The target is YncA, an L-amino acid N-acyltransferase from Halobacteria.

Target sequence: MIRNAREDDFPGIRTTVQESWIATYSDYLGTDTVRTHVTSNEFYHSEELKERLADSEGVVLVVDDDAAGIIGYLYLTWDTTASSYLDANEADLRHIYLHPDYYGEGIGTRLLERGLKTLPESIDRVKVLFHPKNDGARAFYAAKNFESSGLLDLDPSKVGMPSSNVDPPEMYVRDLRENPP

The binder is a nanobody, numbered sequentially along the chain shown.

Starting binder sequence, the first baseline: QVQLQESGGGLVQAGGSLRLSCAASGGRVKFQVMAWFRQAPGKAREFAAGIYRYDGSTDYEDSVKGRFTISRDNAKNTMYLQMNSLKPEDTAVYYCAAGRDSTGIFGIFAWMFEYWGKGTQVTVSS

Folding the sequences together gives this model.
């Protein structure tokens, strides 16, 4: 069941995101690096989650399975004053995660579409950032009527200099006038 | 839009100290992570120090560990870097960076740091 998150969901959200990170990132960041990070006290800290619930220009949804508990999590926000890349009438798909045991069952699609239906009518476009090596995310967003907007380099001073080992995120965009939920 | 402004850079003799500040303006964003990066002439920009909001956990690049101390004032969305025992190799442009999510790994995920300052020059003379 897809519903609004509440505070007692926080442990289930954290576990779902931990398992999703391990499944997604271990191959290209290293298993020990990912496991150390996702078990730290700062990873999905309860006060950070509380602030997302309190976002008056945002929505937090969970997938609550009768048997397994929380297996999905979504955070959308349209607070453009807090963004370096949102224009007016745009929303930011900050987070979407499923527990990896539930991939391939259409749950991610239902979670995304339910989130998009909560947006104010004034929102015309949704932006999402993801790691360029995350082929699963790329395929998912492309199948959900998002289109590539290229790499987003949030550090403009890196142009023309030796780069770090860190790739810029990829940005995909869904036009809600052409592709409504 | 939120903007980050560094201050406190300048010229200092080797063995001296400087304190950098990074203040946010133009919004109501609460930063979950803040960090200092530095870029020496002809080199790639590199992580120097980072700090998390809630437990105040810090991380330091090895060459600055023990000499630099990062701190933050969460009420002001302001970060500080106390730099002691400065060496000529610390000469660089120092950039503050900040992000809204604590889900990144310092120096690995570019989107962890959504906001960047324009930098402040630190020059350490022998």
């Amino acid at each position: 069941m897809i519903r609004n998150a509440r505070e007692d969901d926080f442990p289930g959200i954290r576990t779902t995101v931990q398992e999703s990170w391990i499944a997604t990132y271990s191959d290209y960041l290293g298993t020990d690096t990912v496991r150390t990070h996702v078990t730290s006290n700062e990873f999905y800290h309860s006060e950070e989650l509380k602030e997302r619930l309190a976002d008056s220009e945002g929505v937090v949804l969970v997938v609550d399975d009768d048997a397994a508990g929380i297996i999905g999590y979504l955070y959308l926000t349209w607070d453009t004053t807090a963004s370096s890349y949102l224009d007016a009438n745009e929303a930011d798909l900050r987070h979407i995660y499923l527990h990896p045991d539930y991939y391939g069952e259409g749950i991610g699609t239902r979670l995304l579409e339910r989130g998009l239906k909560t947006l104010p009518e004034s929102i015309d476009r949704v932006k999402v950032l993801f790691h360029p090596k995350n082929d699963g995310a790329r395929a998912f967003y492309a199948a959900k009527n998002f289109e590539s907007s290229g790499l987003l380099d949030l550090d403009p001073s890196k142009v023309g200099m030796p780069s770090s080992n860190v790739d810029p995120p990829e940005m995909y965009v869904r036009d809600l006038r052409e592709n409504p939920p | 839009q939120v903007q980050l402004q560094e201050s406190g850079g300048g010229l200092v003799q080797a063995g001296g100290s400087l304190r950098l500040s990074c203040a946010a303006s133009g919004g109501r964003v609460k930063f979950q992570v803040m960090a200092w990066f530095r870029q020496a002439p002809g080199k790639a920009r590199e992580f120097a120090a980072g700090i998390y909001r809630y437990d105040g956990s810090t991380d330091y690049e090895d060459s600055v560990k023990g000499r630099f101390t990062i701190s933050r004032d969460n009420a002001k969305n302001t970060m500080y870097l106390q730099m002691n025992s400065l060496k000529p190799e610390d000469t660089a442009v120092y950039y503050c960076a900040a992000g809204r999510d604590s889900t990144g790994i310092f120096g690995i995920f570019a989107w962890m740091f959504e906001y960047w300052g324009k930098g402040t020059q630190v020059t350490v003379s022998s």

All structures and binding changes below are a computational model's predictions, not experimental observations.

## Candidate 1: Y54E

Y54 sits in CDR2, facing an acidic stretch of the target. Its side chain lies against the target's H45, E47 and E48 and hydrogen-bonds to E51, while its backbone hydrogen-bonds to E42. The mutation puts glutamate here.

This candidate is predicted to bind far worse, so the baseline stays as it was. The modelled pose shifts, and E54 keeps only its contact with H45. A likely reason is charge: glutamate brings another negative group to a surface already crowded with them.

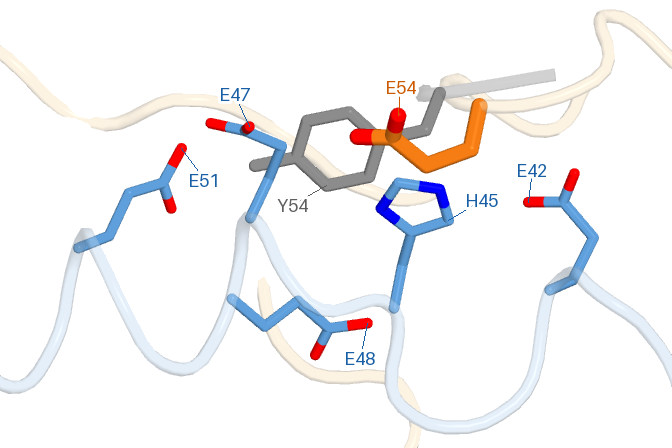
Close-up of Y54E, with the old side chain in gray, the new one in orange and the target's E42, H45, E47, E48 and E51 in blue. Dashes in these pictures mark polar contacts in a single prediction; some don't hold up in repeat predictions, and the text doesn't count them.

## Candidate 2: D101V, F109P, E114V and Y115F

All four mutations fall in CDR3. D101 forms salt bridges with the target's R52 and R94 and hydrogen-bonds to H95, though it also lies near the like-charged E48. F109 rests against W21, Y25, L29 and H131. E114 forms a salt bridge with R94, and its backbone hydrogen-bonds to S84. Y115 touches S84 and hydrogen-bonds to the backbone of A82.

The candidate is a far poorer predicted binder, and the baseline is unchanged. The model settles on no reliable pose, so the new contacts can't be read. One plausible contributor is that valine, being uncharged, cannot replace the salt bridges of D101 and E114, but the four effects can't be separated.

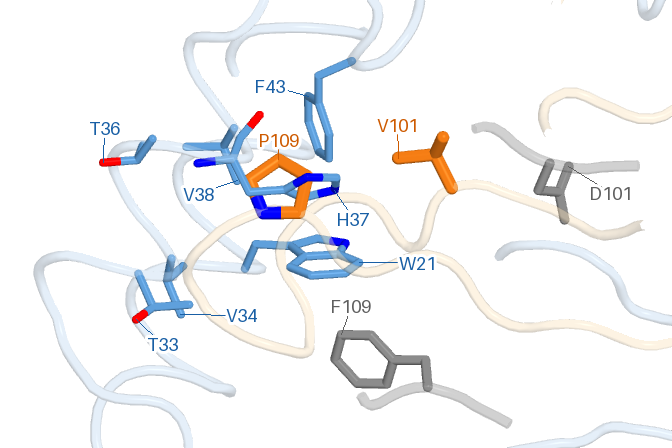
Close-up of F109P and D101V, laid onto the earlier design's pose, near the target's W21, H37 and F43.

## Candidate 3: Q32R, Y54P, R100Y and G104Y

Q32, in CDR1, touches the target's E48 and hydrogen-bonds to E51. Y54 has the CDR2 contacts described above. In CDR3, R100 forms a salt bridge with D92 and lies against A82 and R94, despite sharing R94's charge, while G104 offers a backbone hydrogen bond to H37.

With all four changed, predicted binding is far worse. The baseline remains the starting design. Again the pose is too uncertain to show what the new residues do. Proline at 54 has neither an aromatic ring nor a hydroxyl, which may contribute, but nothing here isolates it.

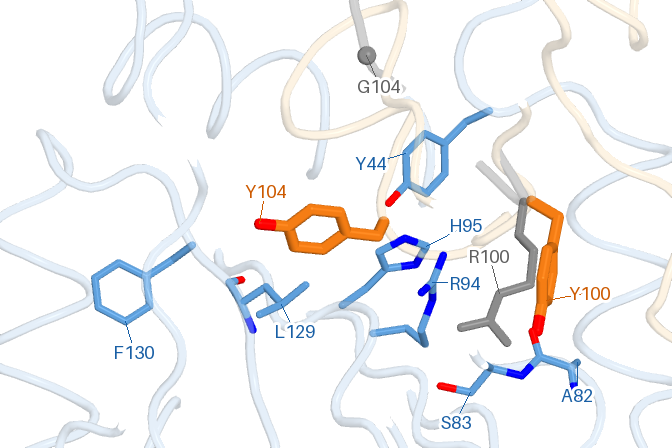
Close-up of R100Y and G104Y, laid onto the earlier design's pose, near the target's Y44, A82, R94 and H95.

## Candidate 4: T103L and E114D

Both positions are in CDR3. T103 lies against the target's F43 and Y44, with a backbone hydrogen bond to H37. E114 forms a salt bridge with R94 and a backbone hydrogen bond to S84.

This candidate is predicted to bind better, and both mutations carry forward into a new baseline. L103 now reaches V17, F43, Y44, H95 and Y97, while D114 keeps both of E114's interactions. Leucine's larger nonpolar side chain probably suits this largely aromatic surface, though the pair was tested together. The gain comes despite the loss of backbone hydrogen bonds from Y54 and D55 to E42.

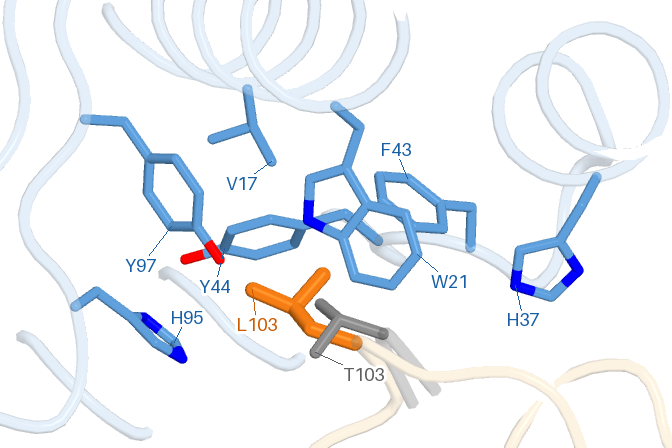
Close-up of T103L, near the target's V17, W21, H37, F43, Y44, H95 and Y97.

## Candidate 5: K30R, D55T, I105G and M112F

K30, in CDR1, makes only slight contact with the target's E51. D55, in CDR2, lies against E42, which carries the same charge. In CDR3, I105 rests on W21 and H37, and M112 has no lasting contact with the target.

Together, these mutations make a better predicted binder, and all four join the baseline. R30 forms a salt bridge with E51, T55 still touches E42, and F112 reaches W21. G105 gives up most of its predecessor's contact. Replacing D55 removes a negative charge beside E42, a likely help, but no single mutation can claim the gain.

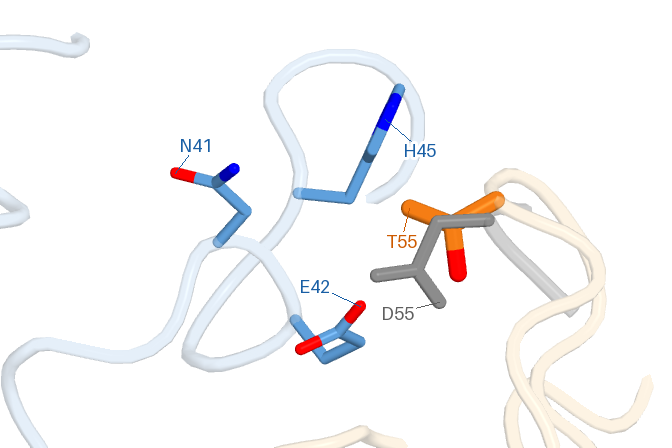
Close-up of D55T, near the target's N41, E42 and H45.

## Candidate 6: F31L

F31 is in CDR1 and has no lasting contact with the target. The mutation exchanges its aromatic ring for leucine's smaller, still nonpolar side chain.

On its own, this change is predicted to improve binding, and F31L enters the baseline. L31 doesn't touch the target either, and the only other recorded difference is a lost contact between the binder's R45 and the target's S157. The contacts therefore don't explain the improvement.

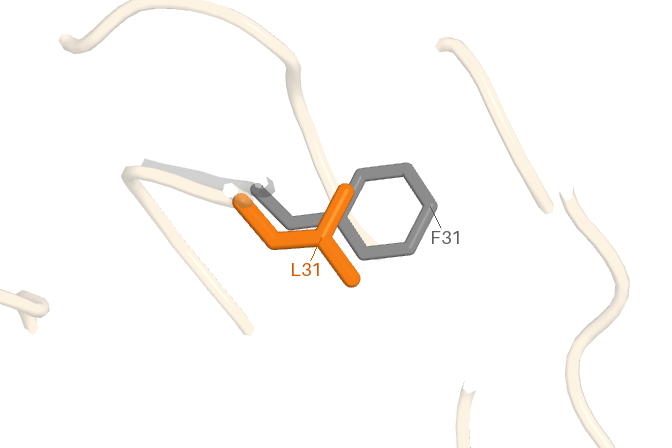
Close-up of F31L, with no target residue near enough to be drawn.

## Candidate 7: T55S and I108V

T55, in CDR2, touches the target's E42. I108, in CDR3, rests against W21, L29 and H37. Both mutations trim the side chain while keeping its general character.

Predicted binding is about the same, and the baseline is kept. S55 hydrogen-bonds to E42, while V108 retains only a light contact with L29. The new hydrogen bond may offset the contact lost by the smaller valine, though the pair can't show this directly.

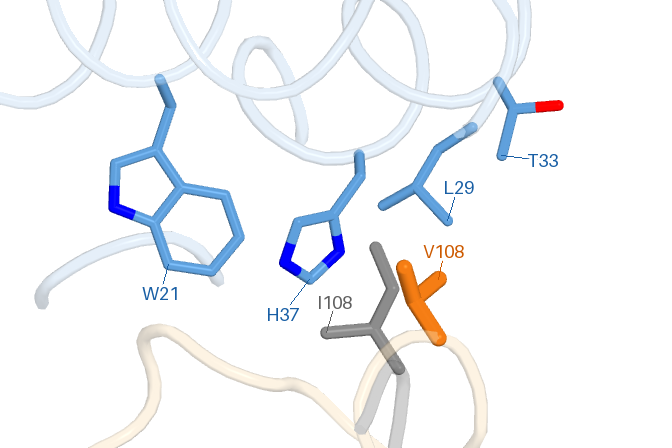
Close-up of I108V, near the target's W21, L29, T33 and H37.

## Candidate 8: Q32N and F109Y

Q32 still touches the target's E48 and hydrogen-bonds to E51. In the current baseline, F109 lies among Y25, Y28, L29 and H131. One mutation shortens an amide side chain; the other adds a hydroxyl to an aromatic ring.

The candidate is predicted to bind worse, so neither mutation is kept. Yet N32 and Y109 preserve all the listed contacts of the residues they replace. Elsewhere, L103 loses V17, while Q39 gains a hydrogen bond to the backbone of P162. These changes don't clearly account for the result.

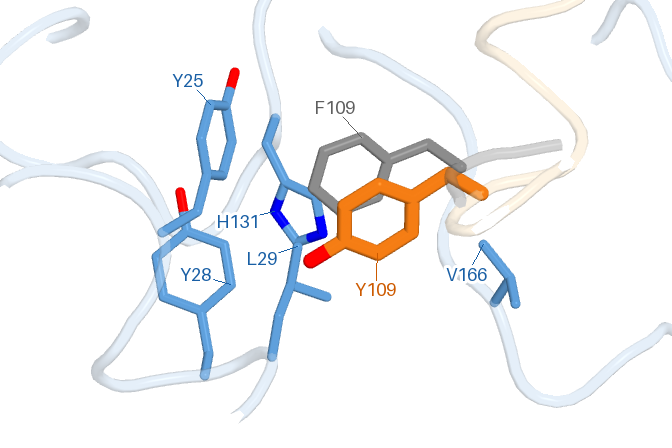
Close-up of F109Y, near the target's Y25, Y28, L29, H131 and V166.

## Candidate 9: R28P and Y54M

R28, in CDR1, forms salt bridges with the target's E57 and D79. Y54 now lies against H45, E47 and E51, with a hydrogen bond to E51.

This is a poorer predicted binder, and the baseline holds. P28 has no lasting contact with the target, and M54 keeps H45 and E47 but loses E51. A new salt bridge from the binder's R53 to E51 doesn't make up the difference. Uncharged proline can't form R28's salt bridges, a probable part of the cost.

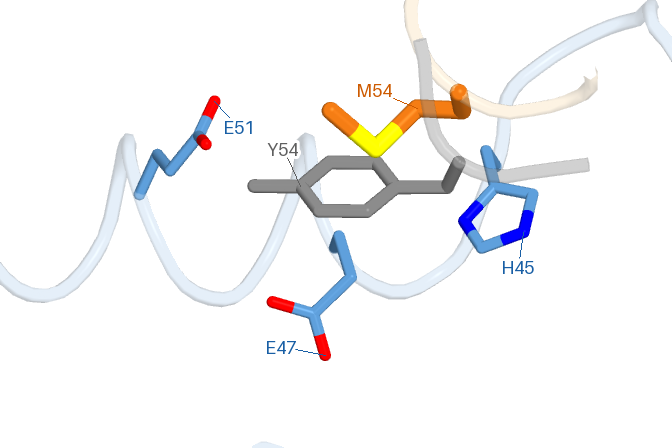
Close-up of Y54M, near the target's H45, E47 and E51.

## Candidate 10: Y54R and F109I

Here Y54, with its contacts to the target's H45, E47 and E51, becomes a positively charged arginine. F109, set among Y25, Y28, L29 and H131, becomes a branched, non-aromatic isoleucine.

Predicted binding is far worse, and the baseline does not change. R54 touches only H45, despite the acidic residues nearby. I109 meets W21 and Y25 but loses Y28, L29 and H131. Without an aromatic ring, isoleucine may be a poor substitute in this aromatic-rich site, though Y54R could be equally responsible.

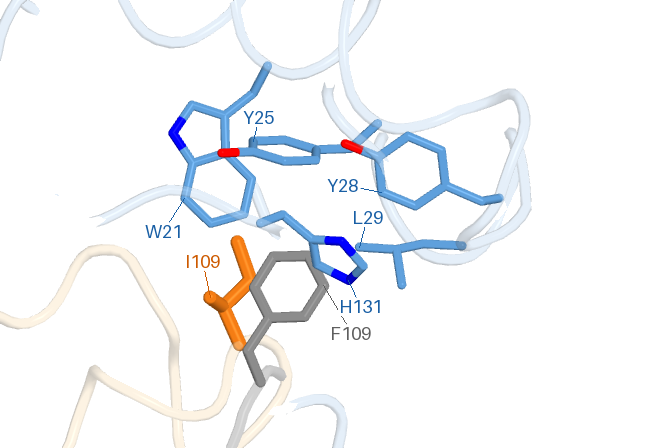
Close-up of F109I, near the target's W21, Y25, Y28, L29 and H131.

## Candidate 11: G105E and F109W

G105 makes slight contact with the target's H37, and F109 keeps its place among Y25, Y28, L29 and H131. The mutations add a charged side chain at one position and a bulkier aromatic at the other.

The candidate is a far poorer predicted binder, leaving the baseline in place. The pose shifts: E105 only grazes W21, W109 has no lasting contact, and R30 exchanges E51 for the target's D55 and D79. Tryptophan may be too large for the space phenylalanine fills, but glutamate's share is unknown.

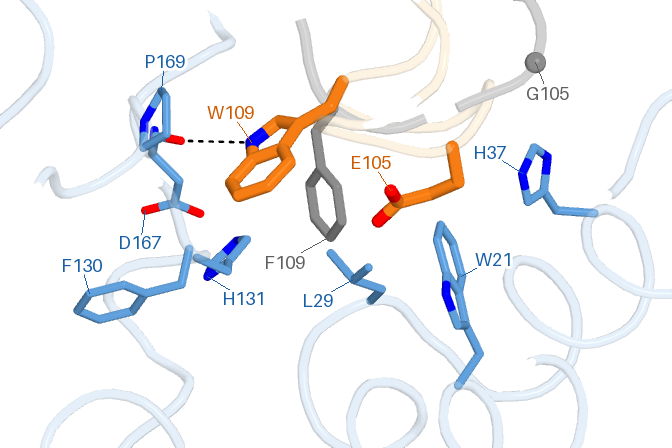
Close-up of F109W and G105E, near the target's W21, L29, H37, F130 and H131.

## Candidate 12: W111M

W111, in CDR3, lies against the target's F130, H131 and P169. Methionine is also nonpolar, but slimmer and without a ring.

Predicted binding is essentially unchanged, and W111 stays in the baseline. M111 touches the same three residues, although I108 loses W21. Methionine's long nonpolar side chain probably covers this patch about as well.

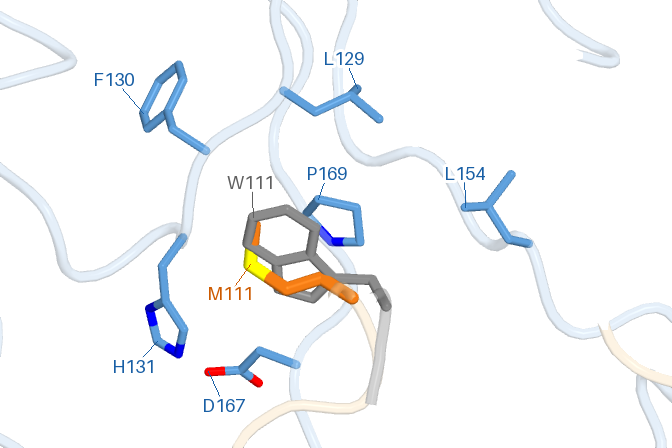
Close-up of W111M, near the target's F130, H131, L154 and P169.

## Candidate 13: L103R

In the baseline, L103 touches the target's V17, W21, F43, Y44, H95 and Y97, and its backbone hydrogen-bonds to H37. This mutation tests a long, positively charged side chain there.

The candidate is predicted to bind worse, so leucine remains. R103 retains W21, Y44, H95 and the backbone hydrogen bond, and adds hydrogen bonds to Y97 and the backbone of R94. It loses V17 and F43. It also lies close to R94, whose matching positive charge likely works against it.

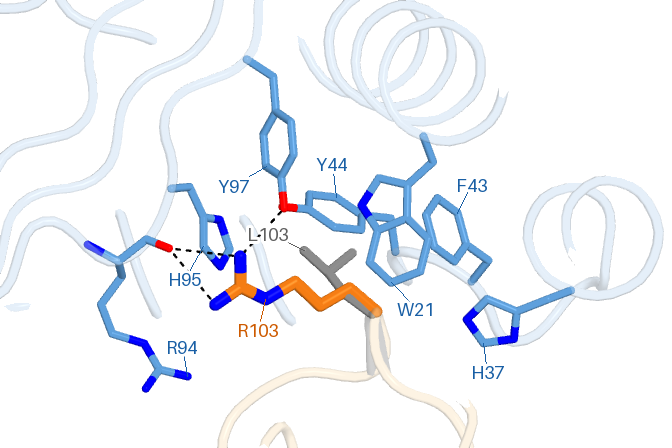
Close-up of L103R, near the target's W21, F43, Y44, R94, H95 and Y97.

## Candidate 14: S102P and L103I

S102, in CDR3, hydrogen-bonds through its side chain to the target's E48 and to the backbones of E42 and Y44; its own backbone also bonds to E48. L103 has the broad contacts just described.

Predicted binding is far worse, and the baseline stands. In the shifted pose, P102 has no lasting contact, and I103 just brushes W21 and H37. Proline's side chain can't make serine's hydrogen bonds, which may matter here, but the two mutations aren't separated.

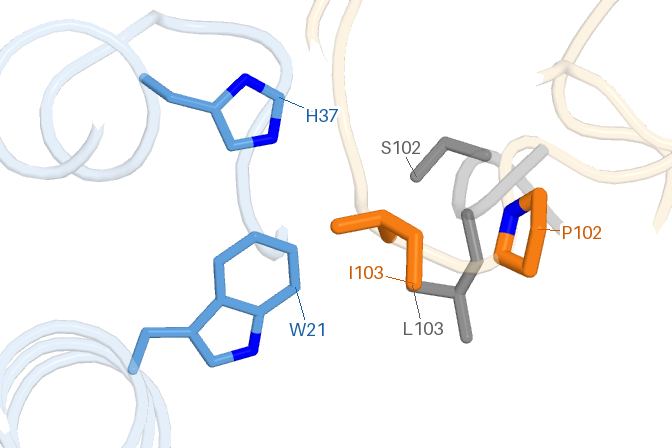
Close-up of L103I and S102P, with the old binder laid onto the new pose near the target's W21 and H37.

## Candidate 15: S102Y and F109L

S102 again starts with its hydrogen bonds to the target's E42, Y44 and E48, and F109 with its contacts to Y25, Y28, L29 and H131. Tyrosine keeps a hydroxyl at 102 but is far larger; leucine is nonpolar but not aromatic.

This pair is predicted to bind far worse, so the baseline is retained. The binder adopts a different pose, in which Y102 has no lasting contact and L109 only skims P162 and S163. Tyrosine's bulk may not fit where serine sits, although F109L may also be to blame.

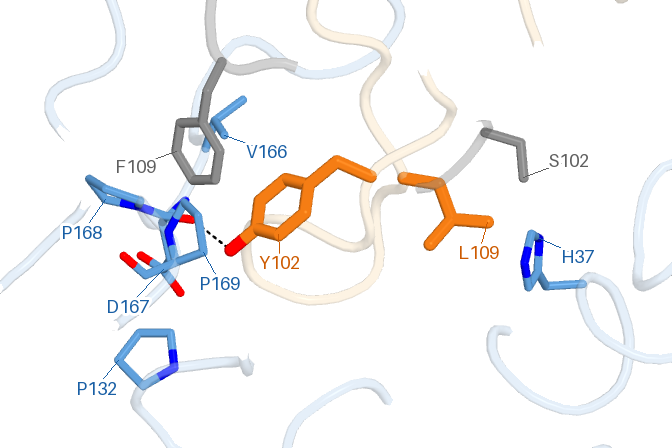
Close-up of S102Y and F109L, with the old binder laid onto the new pose near the target's H37, P132, V166 and P169.

## Candidate 16: A110W

A110, in CDR3, touches the target's M161 and V166. The mutation replaces its small methyl group with a large aromatic side chain.

The candidate is predicted to bind about as well as the baseline, which is left alone. W110 adds contacts with L154, N165 and P168, plus hydrogen bonds to the backbones of N165 and D167. Why these bring no predicted gain isn't clear from the contacts.

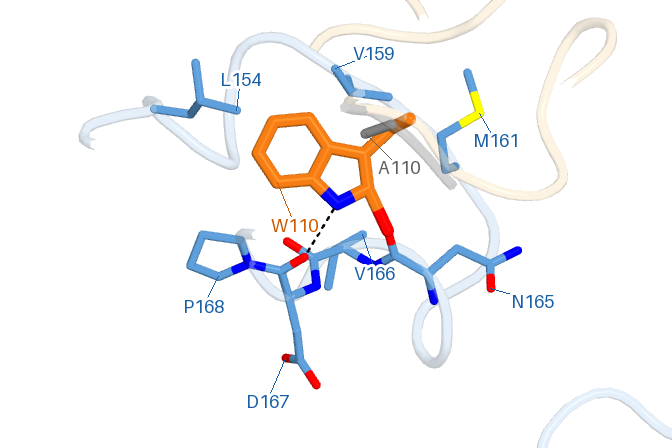
Close-up of A110W, near the target's L154, M161, N165, V166, D167 and P168.

## Candidate 17: Y54N, R100Y, L103V and W111Y

Y54, L103 and W111 begin with their established contacts. R100 lies against the target's A82 and near the like-charged R94.

Together, the mutations are predicted to make binding far worse, and none is adopted. The pose shifts. N54 keeps only H45, V103 only W21, Y44 and the backbone hydrogen bond to H37, and Y111 only P169. Y100 does gain contact and a hydrogen bond with Y75. Smaller side chains at 54 and 103 probably leave some of the surface uncovered, but the individual costs are unknown.

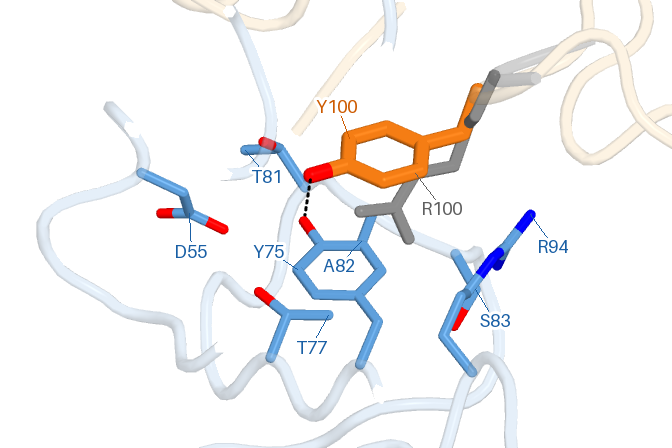
Close-up of R100Y, near the target's Y75, T77, A82, S83 and R94.

## The final design

The best design is the baseline set by candidate 6. It carries K30R, F31L, D55T, T103L, I105G, M112F and E114D, and is predicted to bind far better than the starting design.

Final binder sequence: QVQLQESGGGLVQAGGSLRLSCAASGGRVRLQVMAWFRQAPGKAREFAAGIYRYTGSTDYEDSVKGRFTISRDNAKNTMYLQMNSLKPEDTAVYYCAAGRDSLGGFGIFAWFFDYWGKGTQVTVSS

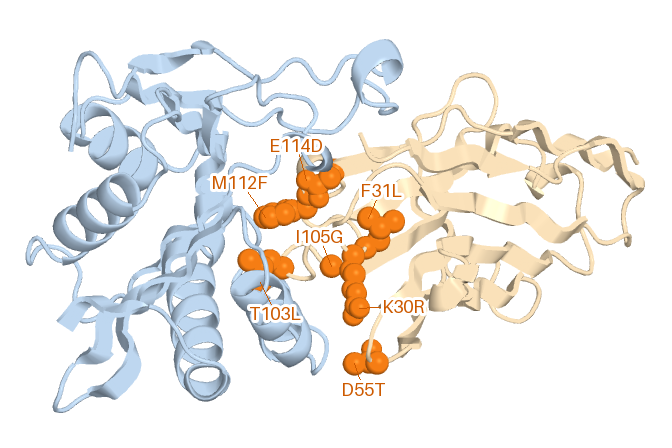
The whole final complex, with the target in pale blue, the binder in pale orange and the side chains that differ from the start as orange spheres.

## What this target wants from a binder

The predictions favor tyrosine at 54, beside the target's H45, E47 and E51. Glutamate fails there alone; proline, methionine, arginine and asparagine appear only in losing combinations. Nearby, positive charge at 28 and 30 can pair with the target's acids, while an uncharged residue at 55 avoids adding a negative charge beside E42.

In CDR3, position 103 favors leucine against a mostly aromatic surface; arginine is worse by itself. Phenylalanine at 109 and serine at 102 are the safest choices, since every candidate changing either is predicted to be worse, though always with other mutations present. An acid at 114, and probably at 101, suits the target's R94.

Some positions are more forgiving: 111 accepts methionine and 110 accepts tryptophan with little predicted change. Position 31 favors leucine over phenylalanine for reasons the contacts don't reveal. Above all, avoid negative charge at 54 and positive charge at 103, and don't assume that extra contacts mean better predicted binding.